Student: The target is poly [ADP-ribose] polymerase from Emiliania huxleyi, possibly a single domain of it: MVRVPASSDEHDHVESDFRRSISAFFLQSRYRSGQQPQVLVEAVHRVQNRPQWRRYCLLRDELRLRERAPDDAAAMRRFERERLYHGTDEATADKIAHNNFNRSFCGKNATRLGHGSYFALHAGYSLRYAPPDGRGVRRIYACRIYVTYKDSQAYPEYLISFRLDK

The starting minibinder is: MNYFEELKKMSPEERHDLFHRIAKKLAKKLLKKGYSVEEINRRLSEYFIKNGLIDEDDPDVPEYFFFEVDGRTFVVQFRR

Predicted structure:
């Protein structure tokens, strides 16, 4: 994983999307004024896993051809979503960065919590699955996902490390 | 059976375990009957809506749940 510089446009875009997503969830969950936790983003890391990214792209392109979409942009608008959130603990976050959400990661020593992956439009939902580590730092992946009834795949694009003050 | 009222009482971990058990059991059953992955994914999503496992307007519902059975990936889409 590569740290995204805090001064970069890439960092600003990822952090802004994340903050909007949490704020929308808190409003819908009826948090009272002054009772909403403060979100302190400590780092944004880009997941740079070329084999897994190439696999994601290959499978996505294969799906596009099967769906007979008029062009790549039309297919991507129908089936691919960006900024879907997945909360995780520290140990699992490292495994996802190296292995993606694949079966072999979950299969050999899977616990009850290792049997599936939720993805949410609102990062606030994903907070439930993002416990703090010993330093109070929580971890949520911002993912790119394509989904059809025939095939689906996720790629963890960014890891967002943050704290809640309250 | 309608799960809606029971879901309100569950922790996130309990909901995860319940969703996974239901989805896995149904996917295994349909695989034995010879259904395709596409047909199974469609039926999974319909089953969850029909049995009160999804409130499409609830912010506490995720967008997707991915899981594996027999080396194949399946998905429940929680929103229409």
């Amino acid at each position: 994983m590569v740290r995204v510089p805090a001064s970069s446009d890439e960092h600003d875009h990822v952090e802004s999307d994340f903050r909007r997503s949490i704020s929308a969830f808190f409003l819908q969950s009826r948090y009272r004024s002054g009772q909403q936790p403060q979100v302190l983003v400590e780092a944004v890391h880009r997941v740079q896993n070329r084999p897994q990214w190439r696999r994601y792209c290959l499978l996505r392109d294969e799906l596009r051809l099967r769906e007979r979409a008029p062009d790549d942009a039309a297919a991507m608008r129908r089936f691919e979503r960006e900024r879907l959130y997945h909360g995780t603990d520290e140990a699992t976050a490292d495994k996802i960065a190296h292995n993606n959400f694949n079966r072999s990661f979950c299969g050999k020593n899977a616990t009850r919590l290792g049997h599936g992956s939720y993805f949410a439009l609102h990062a606030g939902y994903s907070l439930r699955y993002a416990p703090p580590d010993g330093r109070g730092v929580r971890r949520i992946y911002a993912c790119r996902i394509y989904v059809t009834y025939k095939d689906s795949q996720a790629y963890p694009e960014y890891l967002i490390s943050f704290r809640l003050d309250k | 059976m309608n799960y809606f009222e029971e879901l309100k009482k569950m922790s996130p971990e309990e909901r995860h375990d319940l969703f996974h058990r239901i989805a896995k059991k149904l996917a295994k059953k349909l695989l034995k009957k010879g259904y395709s992955v596409e047909e199974i994914n469609r039926r999974l999503s319909e089953y969850f809506i029909k049995n009160g496992l999804i409130d499409e307007d609830d912010p506490d519902v995720p967008e997707y749940f991915f899981f594996e059975v027999d080396g194949r990936t399946f998905v429940v889409q929680f929103r229409r």

Tutor: All structures and binding outcomes here are computed predictions, not assay measurements.

Student: What do R15W and F66Y do? Binder Arg15 sits near the target's like-charged Arg128, while binder Phe66, in the first strand, pairs backbones with target Ser117 and contacts Phe119, Ile145, Val147 and Ser152.

Tutor: They are predicted to impair binding severely. No reliable bound arrangement emerges, so neither edit can be singled out.

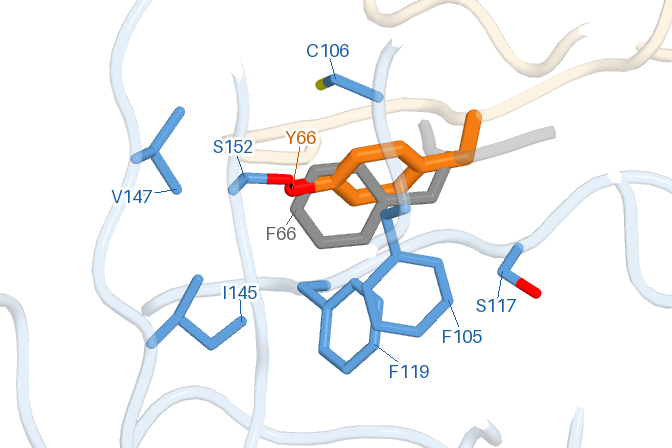
F66Y near target Ser117, Phe119 and Ile145, with the old side chain gray, the new one orange and target residues blue. In every panel, a dashed line is a polar contact in that particular model; the text counts only contacts that most of the models share.

Student: And H20D with F66M, again from the start? Binder His20, in the second helix, rests on target His115 and hydrogen-bonds to its backbone.

Tutor: Predicted binding is greatly improved, making this the running best. Asp20 still touches target His115 but bonds to Gly116's backbone. Met66 keeps the strand pairing and contacts target Phe119, Ser152 and Gln153. A flexible chain may fit there better than a ring, though either edit could be responsible.

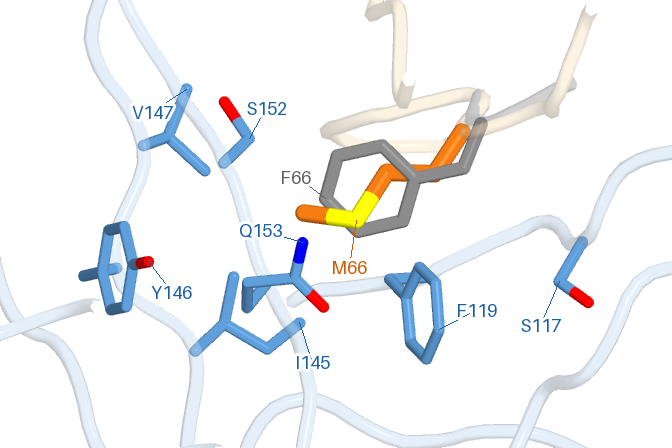
F66M beside target Phe119, Ser152 and Gln153.

Student: What about H16I and E38V? Binder His16 touches target His115 and Tyr118 and bonds to Gly116's backbone; binder Glu38, in the third helix, lies against target Tyr149 and Lys150.

Tutor: A large predicted loss. Ile16 gives up the bond and reaches target Tyr129. Val38 makes a backbone bond with target Tyr149, but binder Asn41 and Arg42 stop packing against that residue, suggesting the helix sits less well.

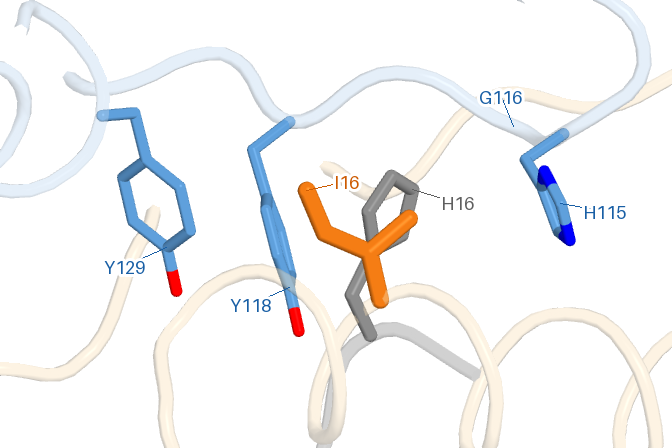
H16I among target His115, Tyr118 and Tyr129.

Student: E63D and E68A alter the first strand's salt bridges: binder Glu63's with target Arg81, and binder Glu68's with target Arg103. What follows?

Tutor: Predicted binding is reduced, and both bridges disappear. Asp63 keeps its backbone pairing with target Phe119 and contacts Ala120 and Leu121; it is probably too short to reach Arg81.

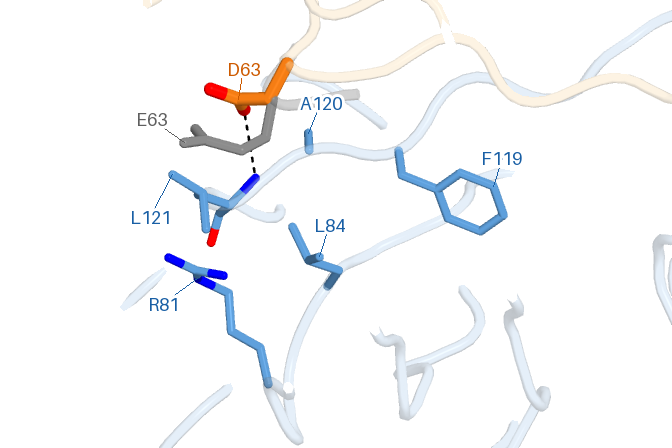
E63D near target Arg81, Phe119 and Leu121.

Student: How about H16Y with F67L? Binder His16 has the same partners, and binder Phe67 only grazes target Gly116.

Tutor: The pair is predicted to impair binding. Tyr16 retains the bond to target Gly116 and extends to Tyr129, while Leu67 stays marginal. The larger ring may fit poorly, but the contacts show no clear cause.

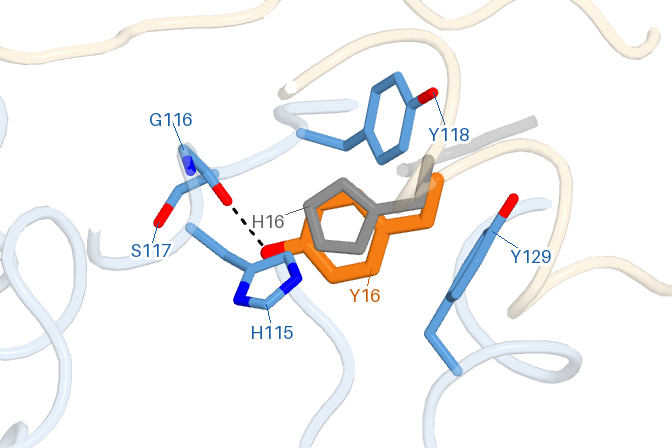
H16Y beside target Gly116, Tyr118 and Tyr129.

Student: And F19H with V61E? Binder Phe19 leans on target Tyr118, and the binder's loop residue Val61 brushes target Tyr125.

Tutor: That brings a predicted gain and a new running best. His19 keeps the packing and adds a hydrogen bond to target Tyr118, plausibly because its ring is polar. Glu61 remains peripheral, though its share cannot be separated.

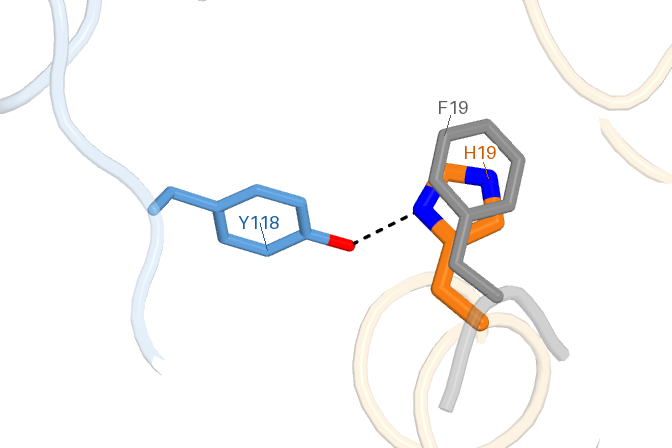
F19H against target Tyr118.

Student: What of E63Q and F65M? Binder Glu63 bridges to target Arg81, and binder Phe65 covers target Gly116, Ser117 and Tyr118.

Tutor: Predicted binding is sharply reduced. Neutral Gln63 cannot form the salt bridge, Met65 loses target Ser117, and binder His19 no longer packs against target Tyr118. Both the charge and the flat ring may matter.

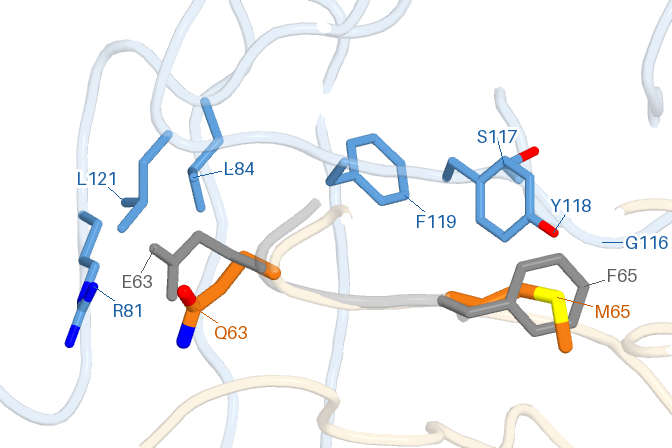
E63Q and F65M near target Arg81, Ser117 and Tyr118.

Student: Suppose that Glu63 instead undergoes E63V, alongside F78N? Binder Phe78, in a loop, hardly meets target Tyr118.

Tutor: The result is a predicted loss. Val63 preserves backbone pairing with target Phe119 but not the Arg81 bridge, and Asn78 has no lasting contact. All three replacements of Glu63 lose that bridge, which points to its importance, although each comes with another edit.

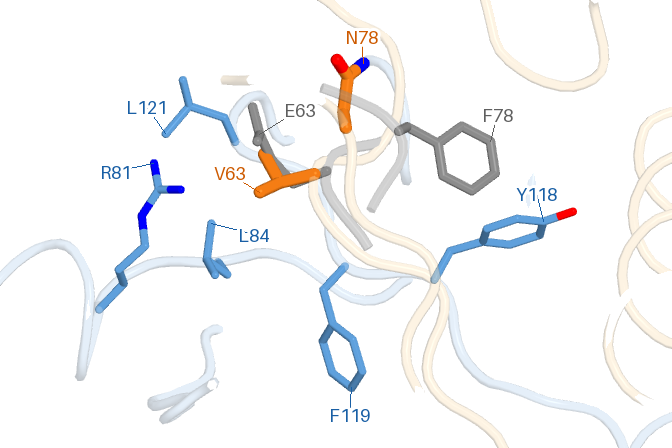
E63V and F78N with target Arg81, Tyr118 and Phe119.

Student: And E13K with E38D? Binder Glu13 skims target Arg112, while binder Glu38 contacts target Tyr149 and Lys150.

Tutor: Predicted binding is essentially unchanged, so the running best stands. Lys13 finds no stable partner, and Asp38 keeps target Tyr149 without Lys150. The lost contacts seem dispensable.

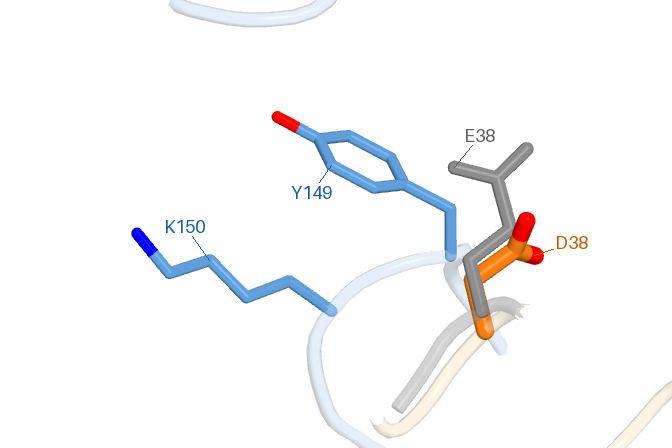
E38D beside target Tyr149 and Lys150.

Student: What happens with P12W and D20Y? Binder Pro12 nestles against target Arg128 and Tyr129, bonding to the latter through its backbone; binder Asp20 touches target His115 and bonds to Gly116.

Tutor: They are predicted to impair binding. Trp12 loses target Tyr129. Tyr20 bonds to target Gly114's backbone instead, while binder Lys24 loses its own bond there. Both positions may prefer compact side chains.

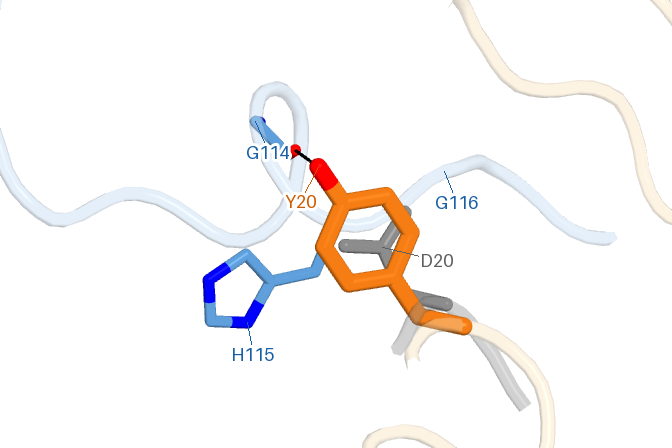
D20Y near target Gly114, His115 and Gly116.

Student: Consider H16L with E68N. In the running best, binder His16 bonds to target Arg112 and Gly116 and touches His115 and Tyr118; binder Glu68 only grazes target Asn102 and Arg103.

Tutor: These are predicted to improve binding, and both carry forward. Leu16 gives up the hydrogen bonds but still contacts target His115 and Tyr118, and binder Arg15's backbone gains a bond to Tyr118. Asn68 stays marginal. Unlike isoleucine and tyrosine, leucine does not pack against target Tyr129, so shape may count more than hydrogen bonding here.

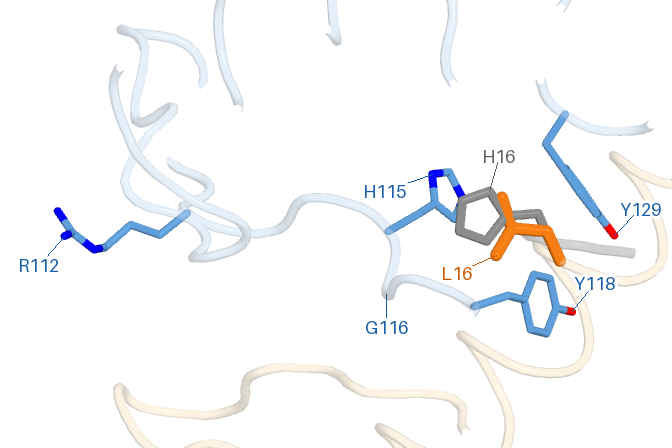
H16L with target His115, Tyr118 and Tyr129.

Student: Then M66I with N68E? Binder Met66 contacts target Phe119, Ser152 and Gln153, and binder Asn68 brushes target Phe101, Asn102 and Arg103.

Tutor: There is no appreciable predicted change. Ile66 keeps the strand pairing and contacts target Phe119 and Ile145, while Glu68 bonds to target Arg103's backbone. Position 66 apparently accepts either aliphatic chain, though the running best keeps methionine.

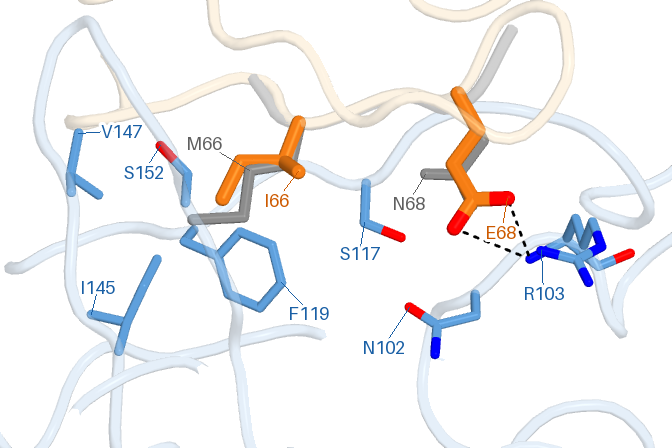
M66I and N68E near target Arg103, Phe119 and Ile145.

Student: What if N68E accompanies K24H instead? Binder Lys24 bonds to target Gly114's backbone.

Tutor: Predicted binding stays about level. His24 makes no persistent contact and Glu68 scarcely reaches target Asn102, so the Gly114 bond looks optional.

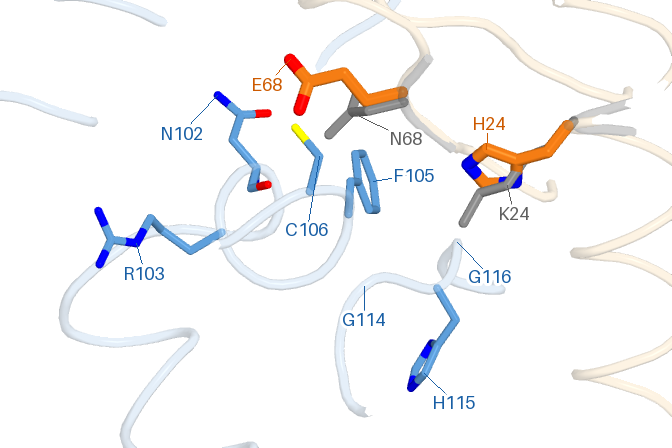
N68E and K24H near target Asn102 and Gly114.

Student: How do F67S and V75W fare? Binder Phe67 skims target Gly116; binder Val75, in the second strand, rests on target Val147 and Ser152.

Tutor: Predicted binding is reduced. Ser67 remains peripheral. Trp75 adds a bond to target Thr148's backbone, but binder Asn41 and Arg42 lose their packing against target Tyr149. The bulky ring may displace their helix, or removing Phe67 may unsettle the binder's fold.

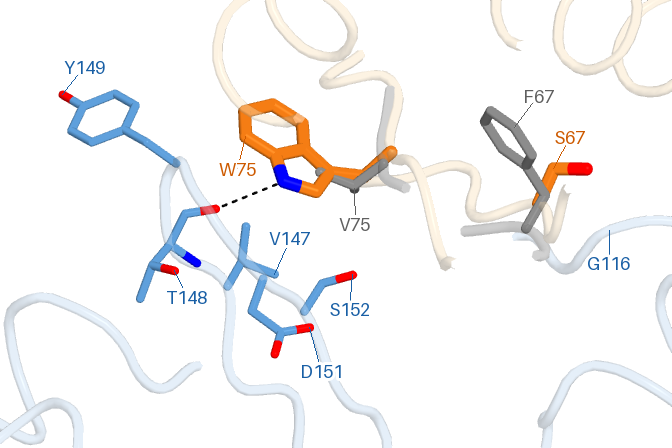
V75W and F67S near target Gly116, Val147 and Thr148.

Student: And V37W with N68D? Binder Val37, in the third helix, lightly touches target Tyr149 and Lys150, and binder Asn68 is at the interface's fringe.

Tutor: They give a predicted loss. Trp37 spreads across target Thr148 through Ser152, and Asp68 meets target Asn102. However, binder Asn41 and Arg42 come away from target Tyr149, and Asn41's hydrogen bond breaks. The added bulk probably disrupts more than it supplies.

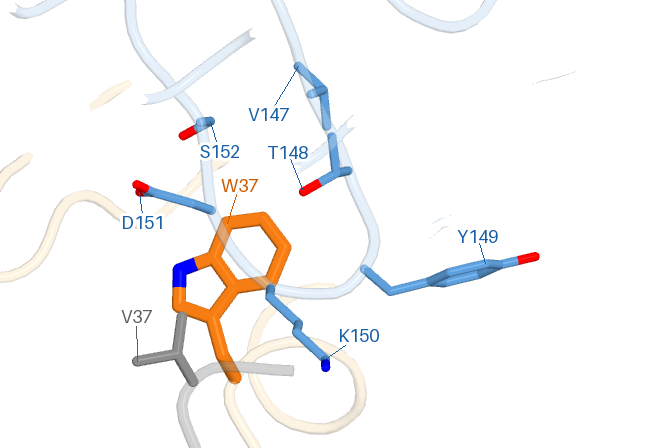
V37W along target Thr148, Tyr149, Lys150 and Ser152.

Student: Which design is best overall?

Tutor: The one carrying H16L, F19H, H20D, V61E, F66M and E68N, a large predicted gain over the start: MNYFEELKKMSPEERLDLHDRIAKKLAKKLLKKGYSVEEINRRLSEYFIKNGLIDEDDPDEPEYFMFNVDGRTFVVQFRR

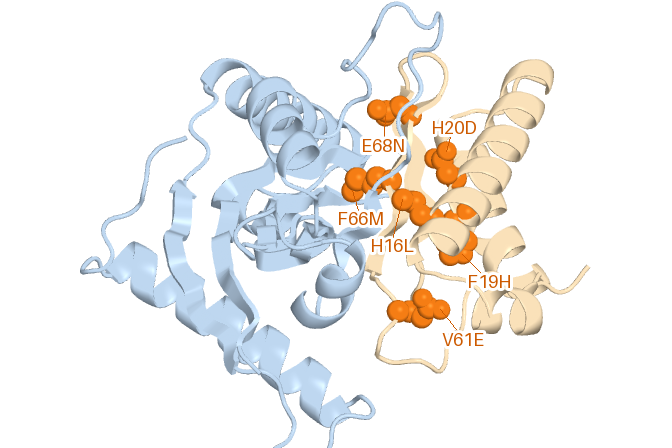
The final complex, with the target pale blue, the binder pale orange and side chains differing from the start as orange spheres.

Student: What does this target want from a binder?

Tutor: The predictions favor a binder strand, residues 63 to 66, pairing with the target's backbone at Ser117 and Phe119. It works best with a long acidic side chain at 63 for target Arg81, aromatics at 64 and 65, and methionine or isoleucine at 66.

In the binder's second helix, they favor proline at 12 beside target Tyr129, leucine at 16 and histidine at 19 against target Tyr118, and aspartate at 20 by target His115 and Gly116. In the third, Asn41 and Arg42 should stay against target Tyr149.

Since edits come in pairs, individual preferences are inferences. Still, the predictions argue against shortening or neutralizing binder Glu63, isoleucine or tyrosine at 16, and large aromatics at 12, 20, 37 or 75.